Replacement series for a minibinder against a Pseudomonas DUF1654 protein

The target was a DUF1654 domain-containing protein from Pseudomonas.

Target sequence: MASVAHKLVATMSPVQTLAARLQTIIRSQSAQGDRYAVIYKKPDEDQHHWDQIIAAIDDTEGVHVSIQSDGAARISWYLPETLRRPECARHSSKTDH

Starting binder sequence: VRERVKRAFKERLEAAMERLIEKASRMPKEAGIRLLDEFAYISVEEVIAAGGSEKLLEDLLKIAMKFGFQFIRRYQDVMEAQ

Backbone model:
């Protein structure tokens, strides 16, 4: 058992740990295939760190975050620019008018 | 000093992204997914190496997250072009 993993855990701050967790989920094969992920904040994670990281993700070109009613972040990418308009989300009630 | 650290950090991630995208263009789809992990690992190492205050750490993590998505989108474009 290598001590490297033990040292790495000892040096990572809570905000680094949160960022790493999100990146791992986003890189998963299921998320890569779906082009979205739904992620819940854990109770032991700091709300300030969560809000900052989520805001940075949403500020990224071609990435969209939708905050669900239960607080989960639905992060999606590869959305066409026209689908990113307000009221025009893929599943929105904006119909074929 | 923090701006110098952030600028060097961005430059290192940009260089890594360019190198890995070029590598991805030469790989079959099933082998290329490892590059997503490699870029993430590089990003983590660069954050740790920069060290510093909590505010600097928060700034670097935001930059790294944005570059991570930029890399994922470019990687997917390359794989879909195959």
């Amino acid at each position: 058992m290598a001590s490297v993993a033990h040292k790495l855990v000892a040096t990572m701050s809570p905000v680094q740990t949160l960022a790493a967790r999100l990146q791992t989920i986003i890189r998963s094969q299921s998320a890569q295939g779906d082009r979205y992920a739904v992620i819940y904040k854990k109770p032991d994670e700091d709300q300030h760190h969560w809000d900052q990281i989520i805001a940075a993700i949403d500020d990224t070109e071609g990435v969209h975050v939708s905050i669900q009613s239960d607080g989960a972040a639905r992060i999606s990418w590869y959305l066409p620019e026209t689908l990113r308009r307000p009221e025009c989300a893929r599943h929105s009630s904006k119909t074929d008018h | 000093v923090r701006e110098r650290v952030k600028r060097a950090f961005k430059e290192r991630l940009e260089a890594a992204m360019e190198r890995l995208i070029e590598k991805a263009s030469r790989m079959p789809k099933e082998a290329g997914i490892r590059l997503l992990d490699e870029f993430a690992y590089i990003s983590v190492e660069e954050v740790i190496a920069a060290g510093g205050s909590e505010k600097l750490l928060e700034d670097l993590l935001k930059i790294a997250m944005k570059f991570g998505f930029q890399f994922i989108r470019r990687y997917q474009d390359v794989m879909e072009a195959q």

All structures and binding outcomes described here came from computation, and none was measured.

1. Replacing L with V at position 61, in the binder's third helix, increased predicted affinity over the starting design. The leucine had rested against target V15 and Q16. Valine kept both contacts and added target I53, which binder M65 now also reached, while binder K66 lost its packing against target D59. The shorter hydrophobic side chain may have let this part of the helix settle more snugly against the target. This variant became the working design.

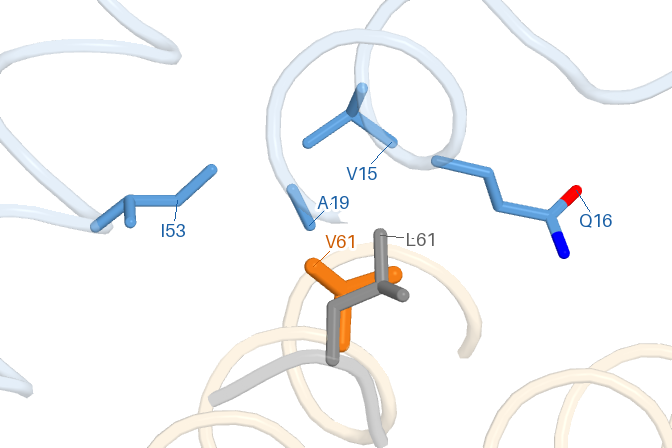
L to V at binder position 61 beside target V15, Q16, A19 and I53, with the old side chain gray, the new one orange and target residues blue. Dashes in these pictures mark polar contacts in a single prediction; a bond that most other predictions lack is treated as absent in the text.

2. Predicted affinity decreased sharply with R to S at position 73, further along the third helix. The arginine had hydrogen-bonded to the backbone of target E61 and lain against target G62 and W77. With serine, the binder could not be placed reliably on the target. Serine was probably too short to reach that backbone or to cover the neighbouring surface. The working design kept R73.

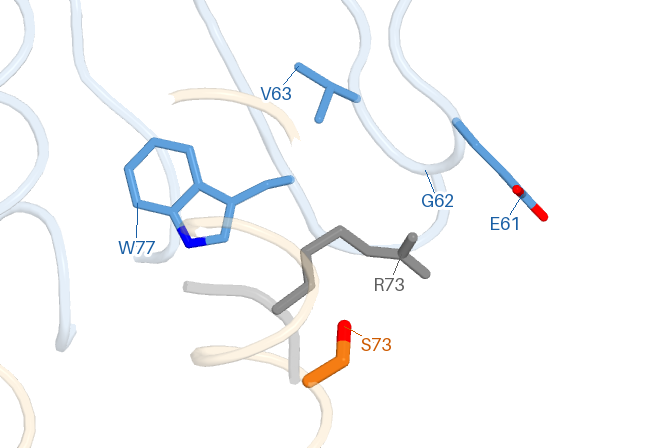
R to S at binder position 73, laid onto the working design's pose, with target E61, G62, V63 and W77.

3. R to V at the same position, 73, decreased predicted affinity. Valine still touched target G62 but lost the hydrogen bond to E61 and the contact with W77. Elsewhere, binder E30, I33 and E58 picked up target Q29, Q32 and H49 respectively, while binder L36 and A40 came away from target Q32 and R27. The new contacts apparently did not make up for the losses, and the replacement was dropped.

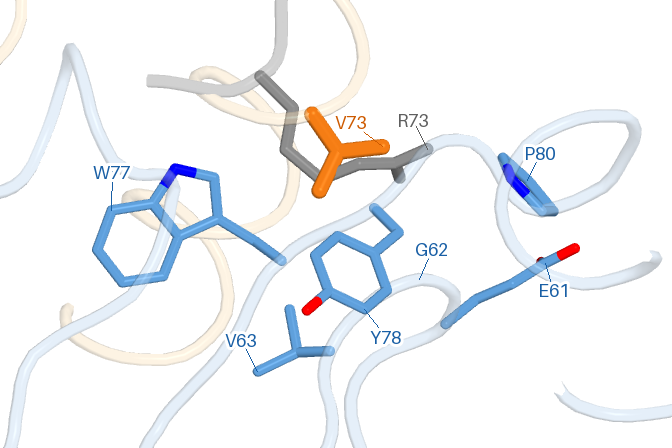
R to V at binder position 73, with target E61, G62, V63, W77, Y78 and P80.

4. Q to S at position 76, in the third helix, brought a large decrease in predicted affinity. The glutamine had formed hydrogen bonds with target W77 and with both the side chain and backbone of target Q32, and it had leaned on target R35. The serine variant gave no dependable bound structure. A side chain this small may have left the space between these target residues unfilled. Binder Q76 stayed.

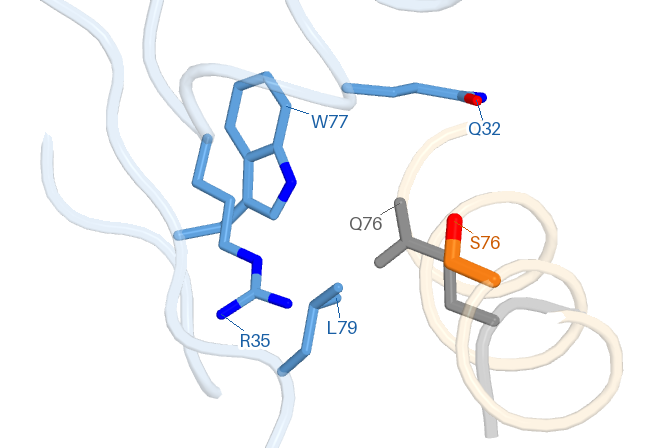
Q to S at binder position 76, near target Q32, R35, W77 and L79.

5. With F to Q at position 71, also in the third helix, predicted affinity decreased steeply. The phenylalanine had made no consistent contact with the target, yet the variant had no well-defined binding position, so the contacts did not explain the result. One possibility is that the aromatic ring helped hold the binder's own helices together, a job poorly suited to polar glutamine. The working design was left as it was.

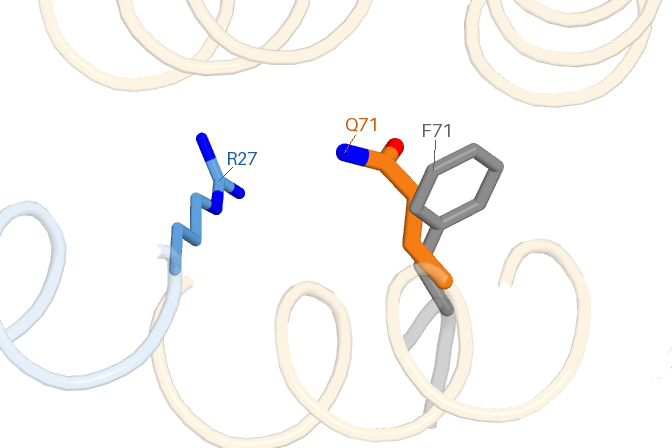
F to Q at binder position 71, with target R27.

6. F to L at position 69, in the third helix, left predicted affinity about the same. The ring had sat in a hydrophobic patch formed by target I26, I57, V63, I75 and W77. Leucine held on to I26, I57 and V63, lost I75 and W77, and added target T60, while binder I72 gained a contact with target R27. The patch seemed to accept an aliphatic side chain about as readily as phenylalanine. The replacement was not carried forward.

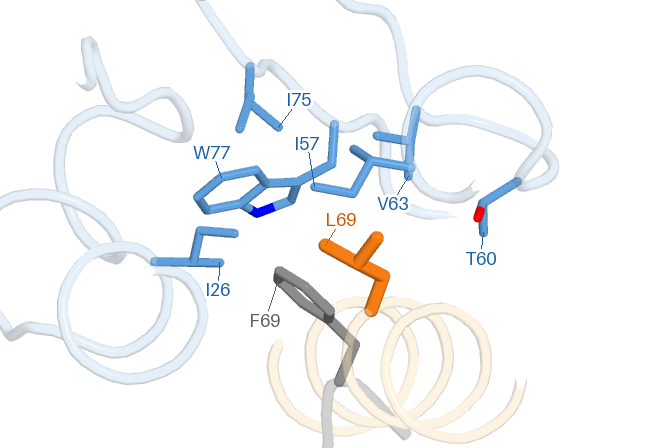
F to L at binder position 69, among target I26, I57, T60, V63, I75 and W77.

7. In the second helix, V to I at position 47 made no appreciable difference to predicted affinity. Both side chains lay against target Q16. Isoleucine is branched and hydrophobic like valine, and its extra carbon found no new partner on the target, which probably accounted for the similar result. The working design retained V47.

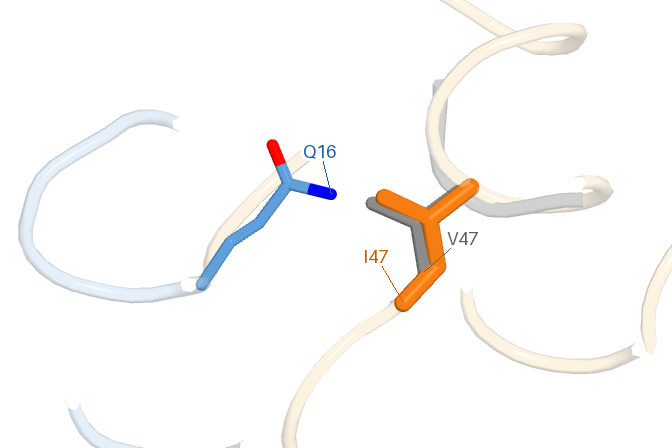
V to I at binder position 47, next to target Q16.

8. L to R at position 36, in the second helix, decreased predicted affinity greatly. The leucine had been in contact with target Q32, and with arginine no trustworthy complex emerged. The replacement put a long, positively charged side chain close to target R27, the salt-bridge partner of binder D37. Charge repulsion, crowding or the loss of leucine's nonpolar surface could each have contributed. It was set aside.

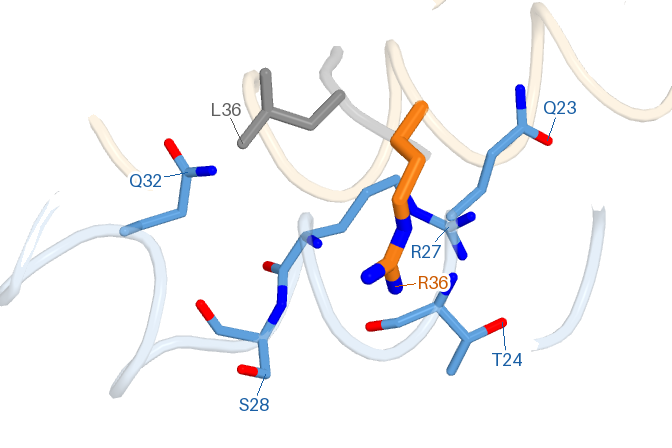
L to R at binder position 36, laid onto the working design's pose, with target Q23, T24, R27, S28 and Q32.

9. Predicted affinity was essentially unchanged by I to R at position 48, in the second helix. Isoleucine had only grazed target Q16, and arginine did the same. The position appeared to lie at the rim of the interface, where a charged group could point toward solvent without adding or disturbing much. I48 remained in the working design.

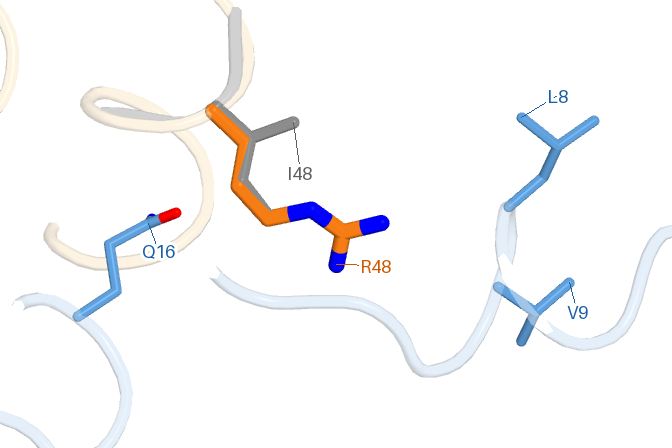
I to R at binder position 48, with target L8, V9 and Q16.

10. Q to M at position 76, in the third helix, kept predicted affinity roughly level. Methionine gave up glutamine's hydrogen bonds to target Q32 and W77 and only brushed target Q32 and R35. Binder I72 also lost contact with target W77, and binder R73 with target G62. These losses did not account for the neutral outcome. Taken with serine in step 4, the result suggested that side-chain length or a preference for helix mattered more here than the hydrogen bonds. Glutamine was retained.

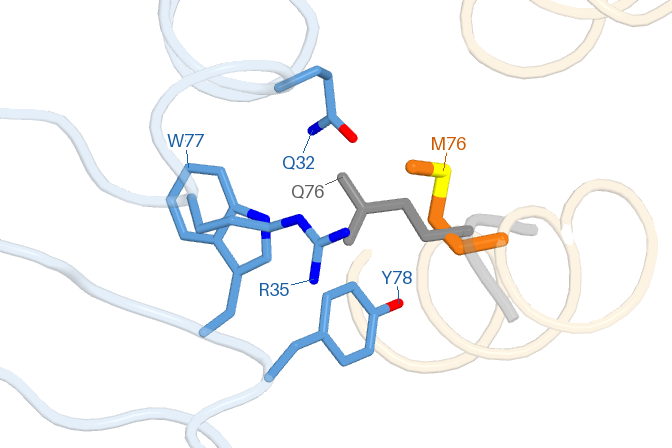
Q to M at binder position 76, near target Q32, R35, W77 and Y78.

11. V to W at position 61, in the third helix, caused a large decrease in predicted affinity. Valine had fitted against target V15, Q16 and I53, whereas the tryptophan variant could not be positioned with any certainty. Valine had outperformed leucine in step 1, so the order followed size. The likely reading was a tight space against the target's helices, with no room for an indole ring. The working design kept V61.

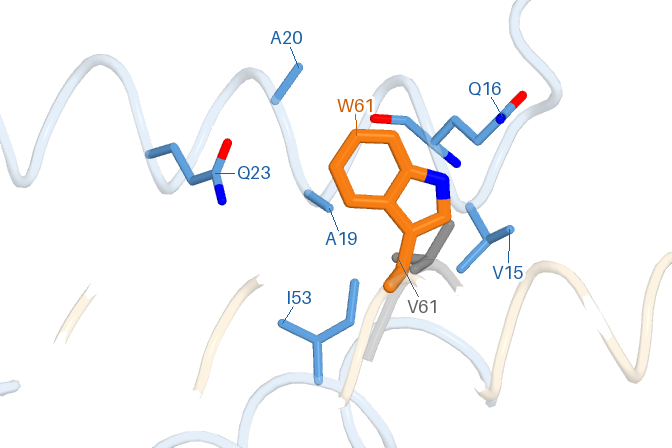
V to W at binder position 61, with target V15, Q16, A19, A20, Q23 and I53.

12. After D to E at position 37, in the second helix, predicted affinity decreased sharply. Aspartate had formed a salt bridge with target R27. Glutamate carries the same charge, but the variant yielded no reliable bound arrangement. Its extra methylene may have pushed the carboxylate out of register with the arginine, which would mean that this pairing depended on geometry as well as charge. The replacement was discarded.

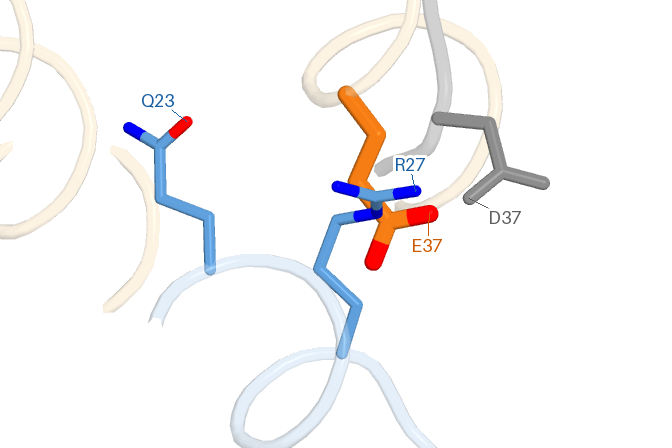
D to E at binder position 37, laid onto the working design's pose, with target Q23 and R27.

13. F to Y at position 69, in the third helix, decreased predicted affinity by a wide margin. Phenylalanine had nestled among target I26, I57, V63, I75 and W77, and adding a hydroxyl left the binding mode unresolved. Burying a hydroxyl is costly unless it finds a hydrogen-bond partner. Since leucine had been tolerated in step 6, the patch probably could not accommodate tyrosine's polarity or its added length. Binder F69 stayed.

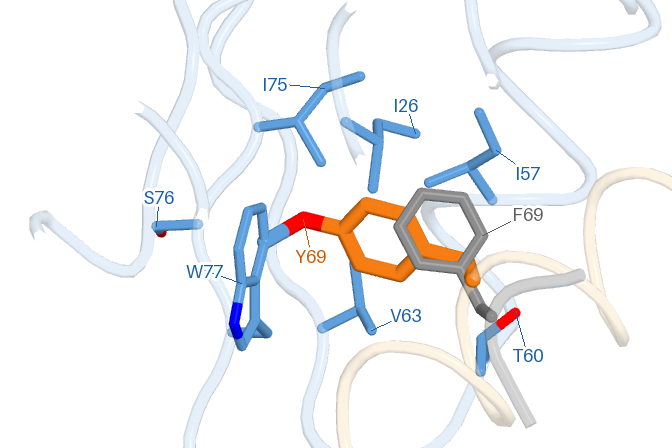
F to Y at binder position 69, among target I26, I57, T60, V63, I75 and W77.

14. Predicted affinity decreased steeply with R to P at position 73, in the third helix. Arginine's backbone hydrogen bond to target E61 and its contacts with target G62 and W77 gave way to a complex too uncertain to interpret. Proline lacks arginine's reach and has no backbone amide hydrogen, so it may also have distorted the helix. As after serine and valine, the working design kept R73.

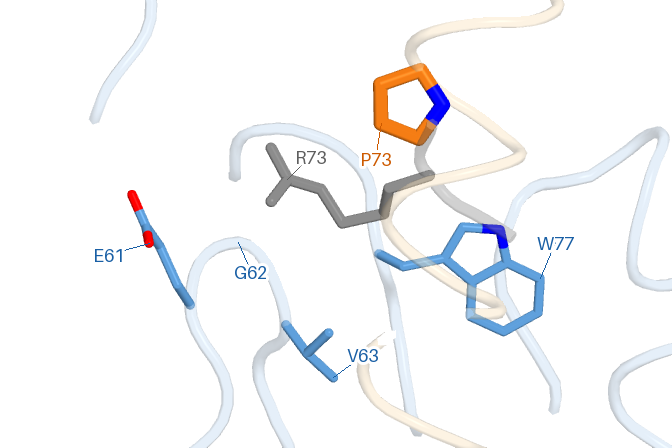
R to P at binder position 73, laid onto the working design's pose, with target E61, G62, V63 and W77.

15. D to A at position 77, toward the end of the third helix, increased predicted affinity. Aspartate had had no lasting contact with the target, and alanine only lightly touched target L79 and P80. Its neighbours gained more: binder R73 added a hydrogen bond to the backbone of target Y78 and a contact with P80, and binder E80 came to rest on target L79. A small, uncharged, helix-favoring residue may have let this stretch of the target approach more closely. A77 joined V61 in the working design.

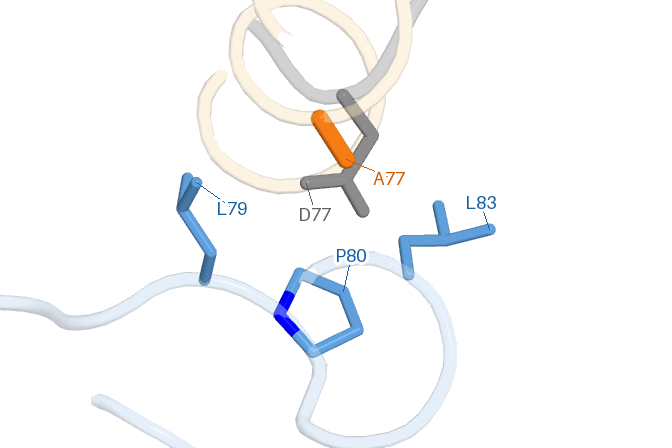
D to A at binder position 77, with target L79, P80 and L83.

16. With V to S at position 1, in the loop at the binder's N terminus, predicted affinity increased. Neither residue made a persistent contact with the target, so the interface offered no explanation. A polar residue may have suited the chain end better, or serine may have capped the first helix, but both ideas were conjecture. S1 was carried forward with V61 and A77.

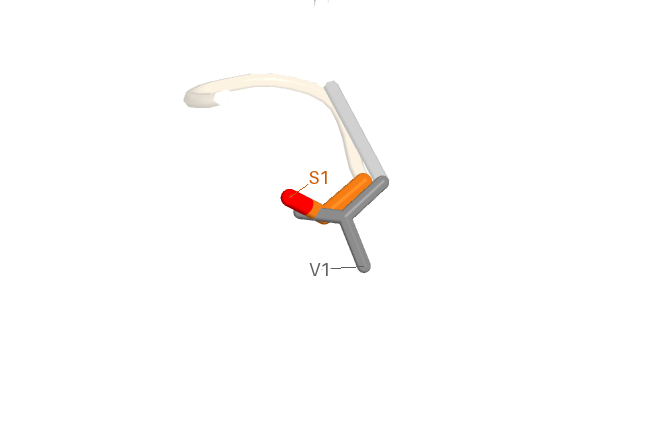
V to S at binder position 1, with no target residue close enough to be drawn.

17. K to Y at position 62, in the third helix, left predicted affinity about where it had been. Lysine had lain along target Q52 and A56, and tyrosine kept Q52 while trading A56 for I53. Binder E58 moved its hydrogen bond from target Q52 to H49, and binder L57 and V61 lost contact with target V15 and I53 respectively. The ring seemed to rearrange the local contacts without net benefit, and it was not adopted.

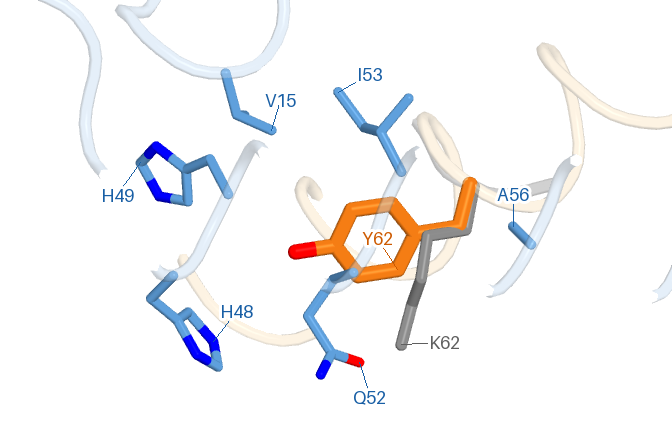
K to Y at binder position 62, with target V15, H48, H49, Q52, I53 and A56.

18. Predicted affinity held roughly steady with K to L at position 62. Leucine preserved lysine's contacts with target Q52 and A56 and added target I53. As with tyrosine, binder L57 lost target V15 and binder V61 lost target I53, which may have cancelled the gain. Neither replacement suggested that a positive charge was needed here. The working design kept K62.

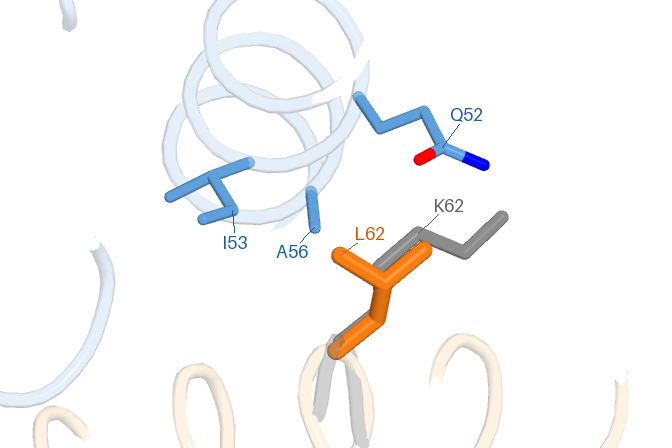
K to L at binder position 62, with target Q52, I53 and A56.

The best design overall was the working design from step 16, which carried V to S at position 1, L to V at position 61 and D to A at position 77. Its predicted affinity was far higher than that of the starting design, and its interface was modelled with confidence.

Final binder sequence: SRERVKRAFKERLEAAMERLIEKASRMPKEAGIRLLDEFAYISVEEVIAAGGSEKLLEDLVKIAMKFGFQFIRRYQAVMEAQ

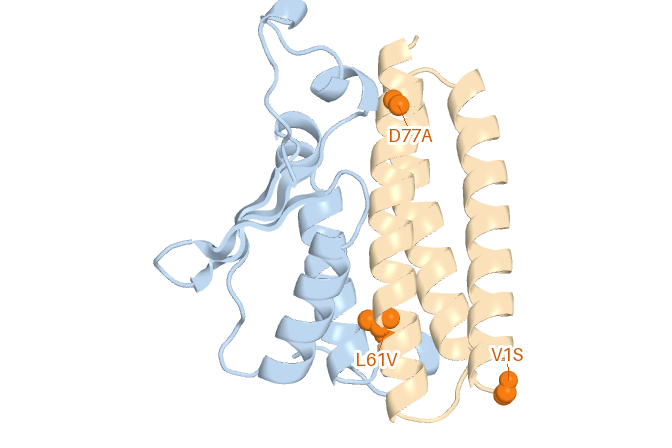
The whole final complex, with the target pale blue, the binder pale orange and the side chains that differ from the start (S1, V61 and A77) as orange spheres.

For this target, the predictions favored an interface carried mainly by the binder's third helix, with nonpolar side chains of well-matched size at its centre. Binder position 61 did best with compact valine against target V15, Q16 and I53. Position 69 took phenylalanine or leucine in the patch around target I26, I57 and V63. Between them, binder M65, which was never varied, covered target A19, L22, Q23, I53 and I57.

Around that centre, the predictions favored arginine at binder position 73, reaching the backbone of target E61 and Y78, and a long side chain such as glutamine or methionine at 76. Alanine was preferred to aspartate at 77, beside target L79 and P80. On the second helix, they favored leucine at 36 against target R27 and Q32, and aspartate at 37 paired with target R27. Without any steady target contact, phenylalanine was preferred to glutamine at 71 and serine to valine at 1. Binder positions 47, 48 and 62 tolerated the replacements tried but gained nothing from them.

The predictions argued against a bulky ring at binder position 61, a hydroxyl on the ring at 69, serine at 76, and serine, valine or proline at 73. Near target R27, they also disfavored arginine at binder position 36 and even the modest lengthening of aspartate to glutamate at 37.